User: The target is a YbjN domain-containing protein.

Target sequence: MTTDSNSATIPTPKPIPVTIDRISLIMKEFGIDLSIADEQGTGSQVASANLNGHHVMFAVIGSVLIVRADRATEMPVSDGNPAWHLACNQVNCFNFAAKAVVVDRTDNIVIRAEKDVPIAAGLNDIQLSAMLKNAIDHVLAIQDAVANAGKEIG

Starting minibinder: GVEDLLTDKEKDLVDDLIDEVKEMKEEIPDDEESLKKLRVLATMLFDDIFLLNGRDPNSEDFKKIQKYVMKKAEEVIYQ

Folding the sequences together gives this model.
């Protein structure tokens, strides 16, 4: 009778390739307009937006989707202060969902939370929507955890 | 030219981006799929340089800079 009790009467849609265009459409349903990088002739593989004070980026590379949330701190890189590096290390030791790193590409230390999602098998729209929400929640939760750890250390 | 739109720090970071792309190209297979992946990585590095430094992705200057930098990266990748 039941092929999947969680999907009552609706057949399970077939997974299809994950693309930045599909991600953009779903994020728009979440109320977030992505800025898609302009790549003539090959289609875009990178998109980004500001979300809750974070620079969020999506990149499709081979069979992986990279989801990042970057947050600038007010600590200058020139201080040479390792507090944020230590905070990222502490959070990484106890978290399984995403990773945190320091990025030194601006005048101030940037904290990067990143989740890499395998997408080789494709995802249907229901699966992709759930995965995007989950990945975003994870990278934002890692950002909160690092911010709290940094206050404790520094 | 477009170089006049870049700060001195941005010029140095672009040089670093191009050097990093050259190094990565030497370590990957010379097939279409691998070169496409490298192209995406170059776009991500560009994003790091310009969007994290507060450039507006919708501005005309950003679009000119992006086209310029990505052309330089593509010359390395597809050479």
């Amino acid at each position: 009778m039941t092929t999947d009790s969680n999907s009552a009467t609706i057949p399970t849609p077939k997974p299809i390739p994950v693309t930045i265009d599909r991600i953009s459409l779903i994020m728009k349903e979440f109320g977030i307009d992505l800025s898609i990088a302009d790549e003539q002739g090959t289609g875009s593989q990178v998109a980004s937006a500001n979300l809750n004070g974070h620079h969020v980026m999506f990149a499709v590379i081979g069979s992986v989707l990279i989801v990042r949330a970057d947050r600038a701190t007010e600590m200058p890189v020139s201080d040479g202060n390792p507090a944020w590096h230590l905070a990222c290390n502490q959070v990484n030791c106890f978290n399984f969902a995403a990773k945190a790193v320091v990025v030194d590409r601006t005048d101030n230390i940037v904290i990067r939370a990143e989740k890499d999602v395998p997408i080789a098998a494709g995802l249907n729209d229901i699966q992709l929507s759930a995965m995007l929400k989950n990945a975003i929640d994870h990278v934002l939760a890692i950002q909160d955890a690092v911010a709290n750890a940094g206050k404790e250390i520094g | 030219g477009v170089e006049d739109l870049l700060t001195d720090k941005e010029k140095d970071l672009v040089d670093d981006l191009i050097d990093e792309v050259k190094e990565m190209k030497e370590e990957i297979p010379d097939d279409e799929e691998s070169l496409k992946k490298l192209r995406v990585l170059a776009t991500m590095l560009f994003d790091d340089i310009f969007l994290l430094n507060g450039r507006d992705p919708n501005s005309e200057d950003f679009k000119k800079i992006q086209k310029y930098v990505m052309k330089k990266a593509e010359e390395v990748i597809y050479q």

All structures and binding changes here are computed predictions, unconfirmed by measurement.

For the first round, explain whether mutating binder Arg39 to Lys gains or loses affinity.

Model: Neither; predicted affinity is conserved. Arg39, on helix 2, rests against target Glu39, while lysine finds no lasting partner. That contact seems to add little. The parent sequence, meaning the best design so far, stays as it is.

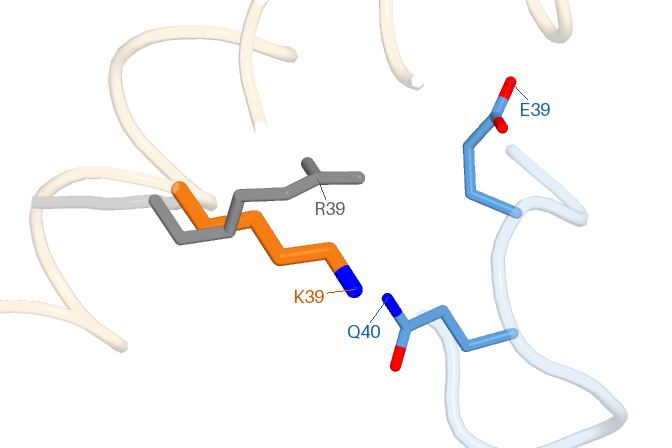
Binder Arg39 to Lys near target Glu39 and Gln40, with the old side chain gray, the new one orange and target residues blue. In every panel, a dashed line is a polar contact in that particular model; the text goes by what most predictions agree on, which may be fewer bonds.

User: Tell me whether Val40 to Leu improves the binder's affinity.

Model: No, predicted affinity drops. Either side chain at this helix 2 position touches target Gln45 and Ile61. With leucine, however, binder Lys37 and Leu41 leave target Ile61, and binder Asp47 leaves target Met57, though contacts form elsewhere. The longer side chain may nudge the helix out of place. Val40 stays.

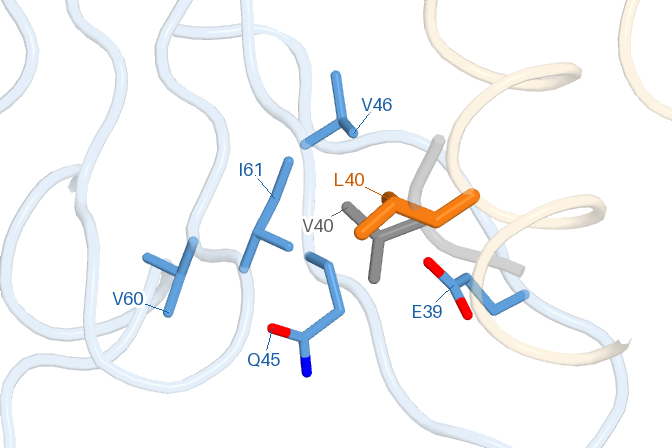
Binder Val40 to Leu, with target Gln45, Val46 and Ile61.

User: Does Met44 to Phe in the binder enhance binding?

Model: No, it reduces predicted binding. Met44 reaches from helix 2 into a hydrophobic patch of target Met57, Ala59 and Ile66. The phenylalanine variant cannot be placed reliably, so its contacts are unknown, but a rigid ring may fit less well than a flexible chain. Met44 stays.

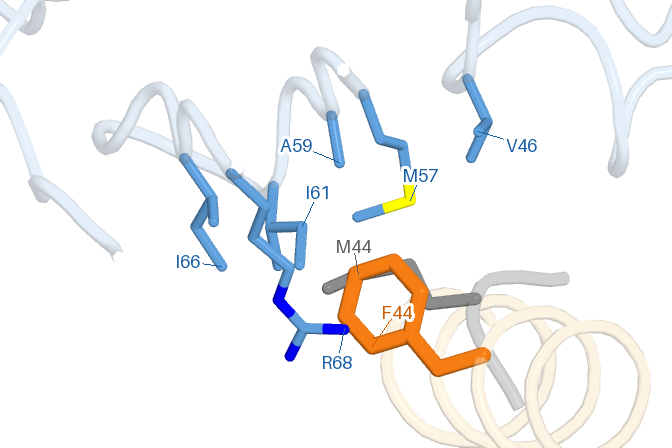
Binder Met44 to Phe, with target Met57, Ala59 and Ile66.

User: If Val40 to Trp were the only difference from the parent sequence, would binding remain the same?

Model: No, it is predicted to decrease sharply. Valine fits against target Gln45 and Ile61, whereas tryptophan leaves the bound arrangement uncertain. Together with leucine, this suggests there is little spare room here, and valine is retained.

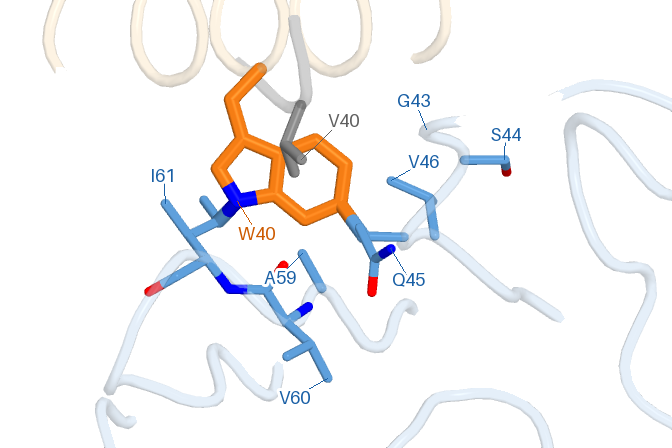
Binder Val40 to Trp, with target Gln45, Val46 and Ile61.

User: So if I introduce Leu41 to Lys in the binder, does binding go down?

Model: No, predicted binding goes up. Leu41, on helix 2, lies against target Ile61, which lysine only grazes. Elsewhere, binder Leu52 gains contact with target Val110. Lysine may suit a partly exposed position, but the contacts do not clearly explain the gain. Lys41 joins the parent sequence.

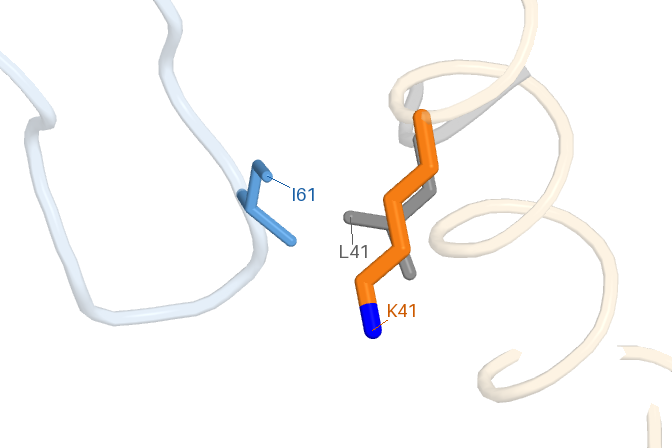
Binder Leu41 to Lys, with target Ile61.

User: Explain whether Leu52 to Lys gains or loses affinity against this new parent sequence.

Model: It loses predicted affinity. Leu52, on helix 2, touches target His55, Thr106 and Val110. Lysine gives up His55 and forms a salt bridge with target Asp70, but also approaches the positive target Arg112. Repulsion and the cost of partly burying a charge may outweigh the bridge. Leu52 stays.

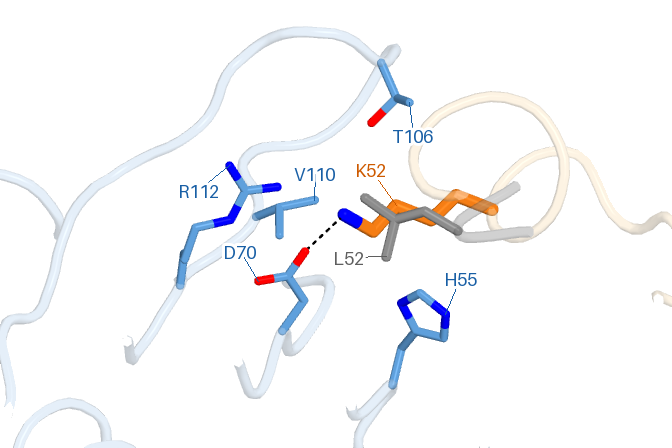
Binder Leu52 to Lys, with target His55, Asp70, Val110 and Arg112.

User: Tell me whether Val40 to Thr improves the binder's affinity.

Model: No, modelled affinity is steady. Threonine keeps contact with target Ile61 but not Gln45, and binder Asp47 loses its hold on target His55 and Met57. Threonine shares valine's size and branching, so shape seems to matter more here than a fully hydrophobic surface. The parent sequence keeps valine.

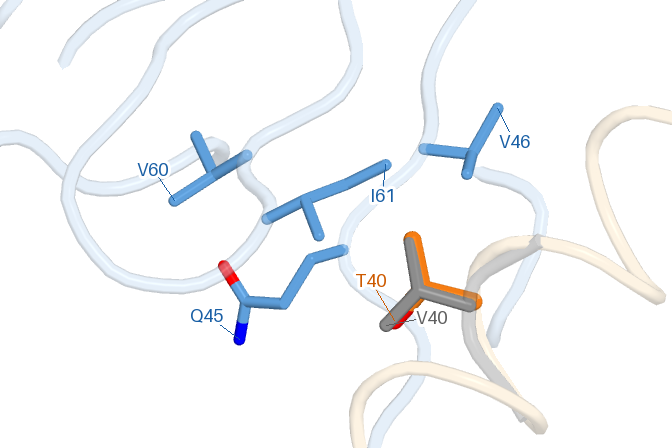
Binder Val40 to Thr, with target Gln45 and Ile61.

User: Does binder Thr43 to Leu enhance binding?

Model: No, predicted binding is essentially unaltered. Thr43, on helix 2, touches target Val46, and leucine also reaches target Ala37 and Asp38. Binder Gln66 gains target Ala37, while binder Leu52 loses target Val110. These changes may offset one another, and the mutation is not kept.

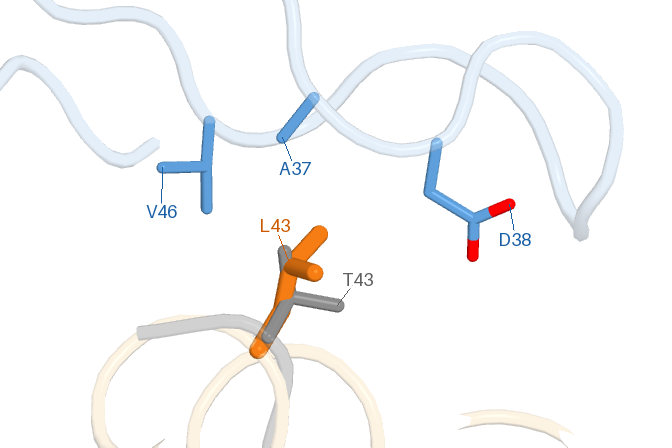
Binder Thr43 to Leu, with target Ala37, Asp38 and Val46.

User: If Asp48 to Pro were the only change to the parent sequence, would binding remain the same?

Model: No, it is predicted to increase. Asp48, on helix 2, forms salt bridges with target Arg68, Arg105 and Arg112, but sits near the negative target Asp70. Proline trades these for packing against target Met57. Binder Met44 gains packing and a backbone hydrogen bond with target Arg68, and binder Leu17 meets target Arg105, although binder Asp47 and Leu52 lose contacts.

Proline usually strains a helix, but here removing a partly buried charge may let the surfaces settle together better. Pro48 is carried forward with Lys41.

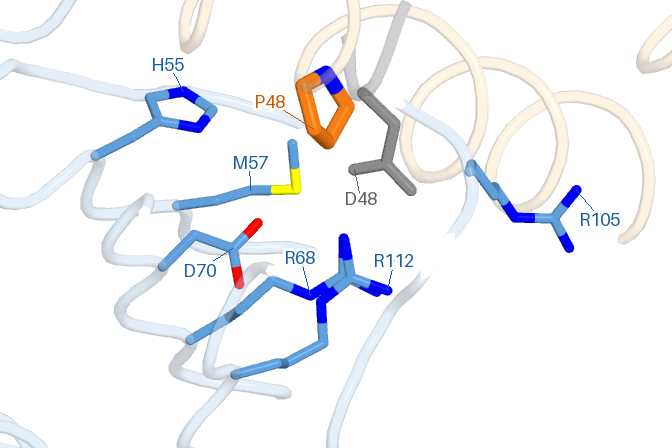
Binder Asp48 to Pro, with target Met57, Arg68, Asp70, Arg105 and Arg112.

User: So if I introduce Glu20 to Arg in the binder, does binding go down?

Model: Yes, predicted binding drops steeply. Glu20, on helix 1, makes a salt bridge with target Arg105. Arginine puts a positive charge beside that same residue, probably turning attraction into repulsion. Glu20 stays.

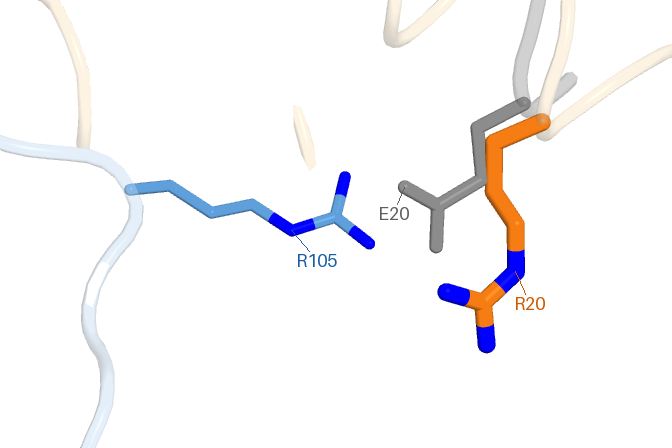
Binder Glu20 to Arg, with target Arg105.

User: Explain whether binder Leu45 to Tyr gains or loses affinity.

Model: It loses affinity in the prediction. Leu45, on helix 2, only brushes target Arg105, and tyrosine makes no consistent contact with the target. So small a change at the interface does not explain the loss; the ring might disturb the binder's own packing. Leucine is retained.

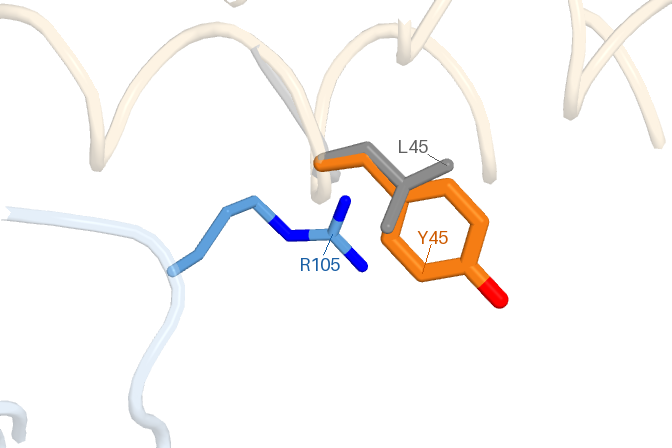
Binder Leu45 to Tyr, with target Arg105.

User: Tell me whether Asp47 to Phe improves the binder's affinity.

Model: No, computed affinity falls a long way. In the parent sequence, Asp47 on helix 2 just skims target Ala37 and Met57. Phenylalanine presses against target Ala37 and Ser48, but binder Met44 stops packing against target Arg68, binder Gln66 leaves target Ala37, and binder Pro57 loses its backbone hydrogen bond to target Ser35. The ring may wedge the surfaces apart. Asp47 stays.

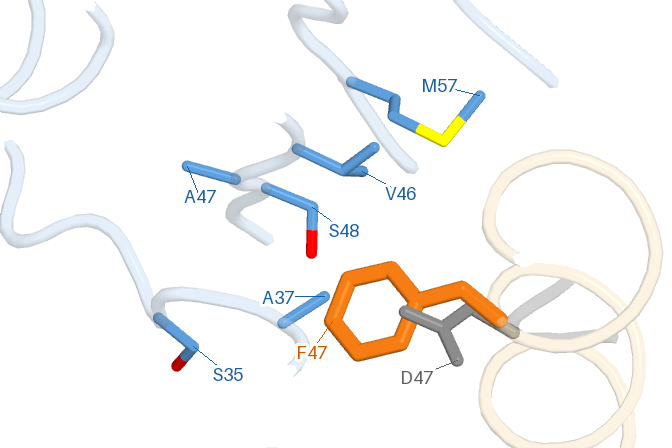
Binder Asp47 to Phe, with target Ser35, Ala37, Ser48 and Met57.

User: Does binder Glu20 to Phe enhance binding?

Model: No, it greatly reduces predicted binding. Phenylalanine cannot replace the salt bridge to target Arg105, and no dependable complex emerges. Since both a neutral ring and a positive side chain fare badly, the negative charge itself probably matters. Glutamate is retained.

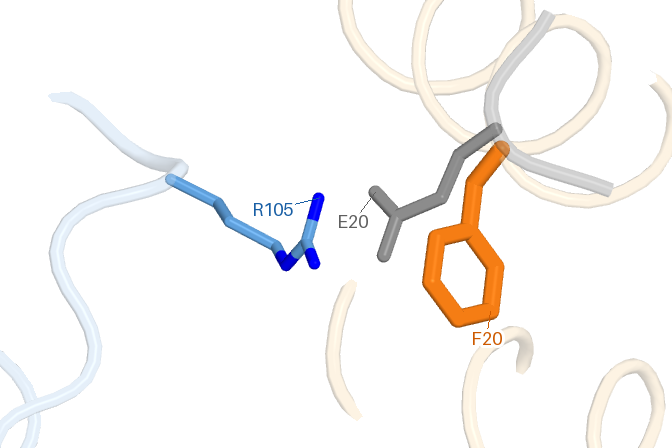
Binder Glu20 to Phe, laid onto the parent sequence's pose, with target Arg105.

User: If Leu17 to Tyr were the only difference from the parent sequence, would binding remain the same?

Model: No, a large decrease is predicted. Leu17, on helix 1, leans on target Arg105. Tyrosine holds no stable target contact, and binder Leu45 meets that arginine instead. Leucine may fit beside the arginine in a way the larger, more polar ring cannot. Leu17 stays.

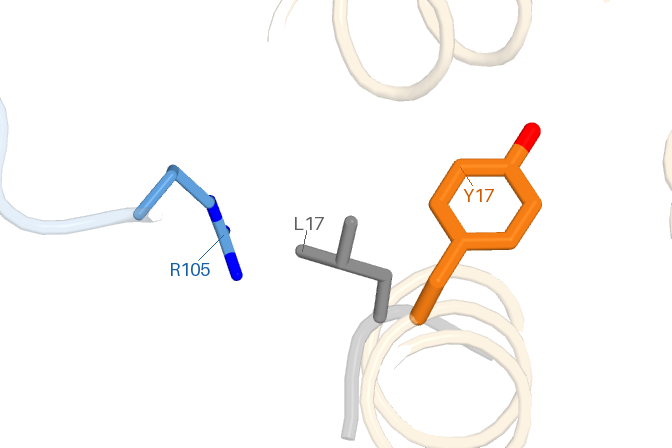
Binder Leu17 to Tyr, with target Arg105.

User: So if I introduce Met44 to Tyr in the binder, does binding go down?

Model: Yes, modelled binding drops sharply. Met44 now nestles among target Met57, Ala59, Ile66 and Arg68, with a backbone hydrogen bond to that arginine. The tyrosine variant has no trustworthy placement. As with phenylalanine, the pocket seems to resist a rigid ring, and burying a hydroxyl could add to the cost. Methionine is retained.

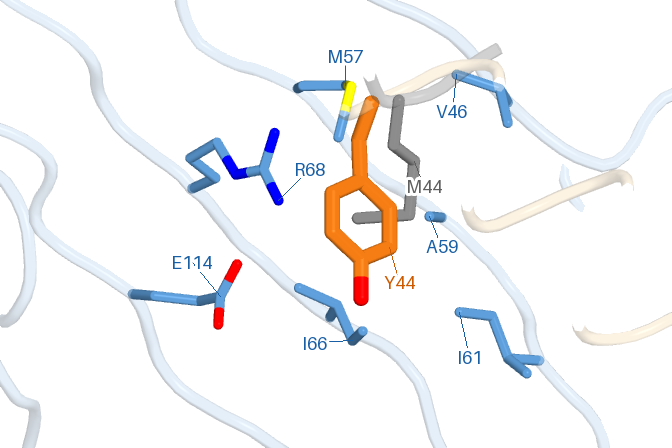
Binder Met44 to Tyr, with target Met57, Ala59, Ile66 and Arg68.

User: Explain whether binder Lys9 to Leu gains or loses affinity.

Model: It is expected to lose affinity. Lys9, on helix 1, lies against target Asp107 and forms a salt bridge with it. Leucine has no charge and hardly reaches the aspartate, so the missing bridge is the likely cause. Lys9 stays.

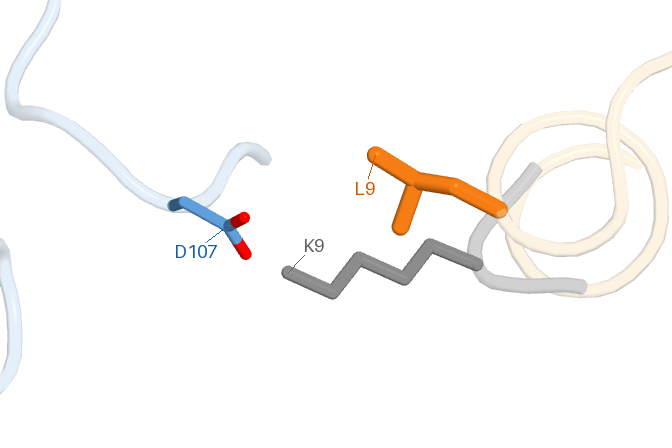
Binder Lys9 to Leu, with target Asp107.

User: Tell me whether Asn58 to Glu improves the binder's affinity.

Model: No, predicted affinity drops. Asn58 sits in a binder loop, lightly touching target Asp33, Leu34 and Ser35. Glutamate hydrogen bonds to that serine, but binder Pro57 loses its own backbone bond to it. The new charge also lies near target Glu39, so the mutation appears to swap hydrogen bonds while adding repulsion. Asn58 stays.

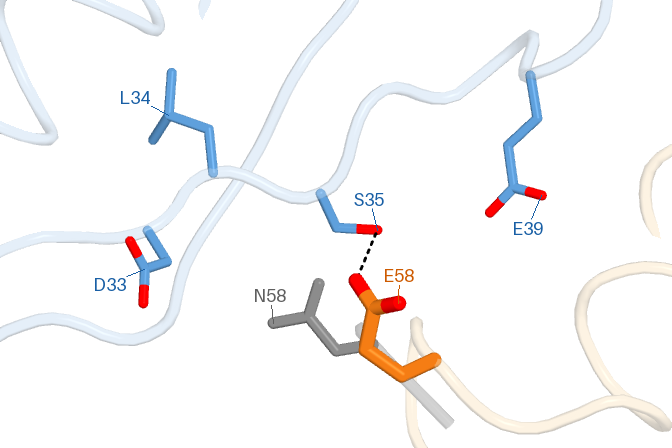
Binder Asn58 to Glu, with target Asp33, Leu34, Ser35 and Glu39.

User: Does binder Leu51 to Val enhance binding?

Model: Yes, it enhances predicted binding. Both side chains touch target His55 from helix 2. With valine, binder Pro48 also reaches that histidine, binder Pro57 meets target Ala49, and binder Asn58 hydrogen bonds to the backbone of target Asp33. The shorter side chain may let the helix and loop sit closer to the target. Val51 enters the parent sequence.

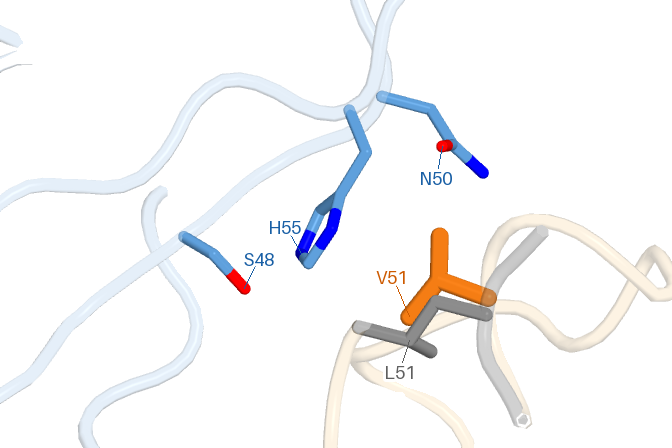
Binder Leu51 to Val, with target Ser48, Asn50 and His55.

User: So if I introduce Leu17 to Glu in the binder, does binding go down?

Model: Yes, it drops in the prediction. Glutamate keeps leucine's packing against target Arg105 and adds a salt bridge, so the contacts do not account for the loss. Taken with tyrosine, this suggests the position suits a moderately sized hydrophobic residue, perhaps to support the binder's fold. Leu17 stays.

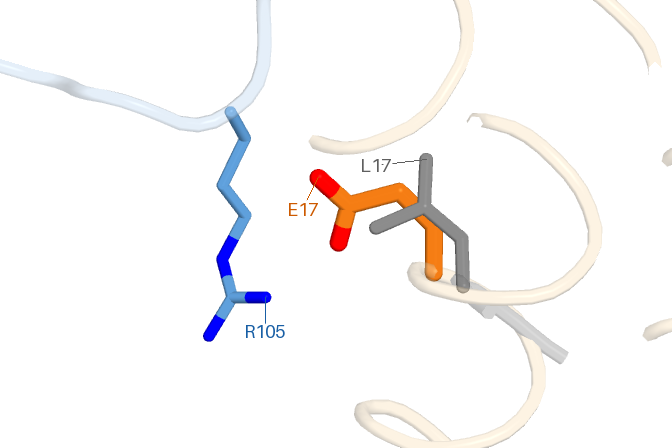
Binder Leu17 to Glu, with target Arg105.

User: Which design is best overall, and what does this target want from a binder?

Model: The best design combines Leu41 to Lys, Asp48 to Pro and Leu51 to Val. It is predicted to bind far better than the starting design, and its interface is modelled with confidence.

Final sequence: GVEDLLTDKEKDLVDDLIDEVKEMKEEIPDDEESLKKLRVKATMLFDPIFVLNGRDPNSEDFKKIQKYVMKKAEEVIYQ

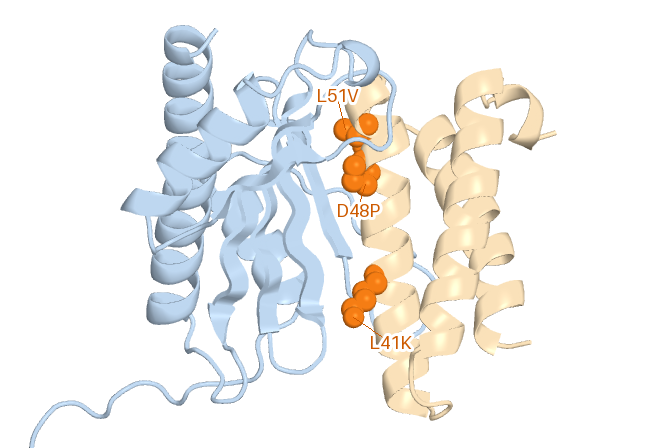
The whole final complex, with the target pale blue, the binder pale orange and the side chains that differ from the start as orange spheres.

The predictions favor a closely fitting, largely nonpolar face of helix 2 against the target's strands. Binder position 44 suits flexible methionine among target Met57, Ala59, Ile66 and Arg68. Position 40 suits a small branched residue, valine or threonine, beside target Ile61. Compact Pro48 and Val51 fit around target His55, and binder Leu52 covers target Val110. Lysine is favored over leucine at binder position 41 for unclear reasons, while positions 39 and 43 tolerate the mutations tried.

Around that core, the predictions favor complementary charges on helix 1: binder Glu20 opposite target Arg105, and binder Lys9 opposite target Asp107. They also favor leucine at binder position 17, and a binder loop whose Pro57 and Asn58 hydrogen bond to target Ser35 and Asp33.

They argue against aromatic rings at binder positions 17, 20, 40, 44, 45 and 47, and against placing like charges near target Arg105, Arg112 or Glu39. A new salt bridge does not guarantee better predicted binding; on this surface, a side chain that lets its neighbors fit can be worth more.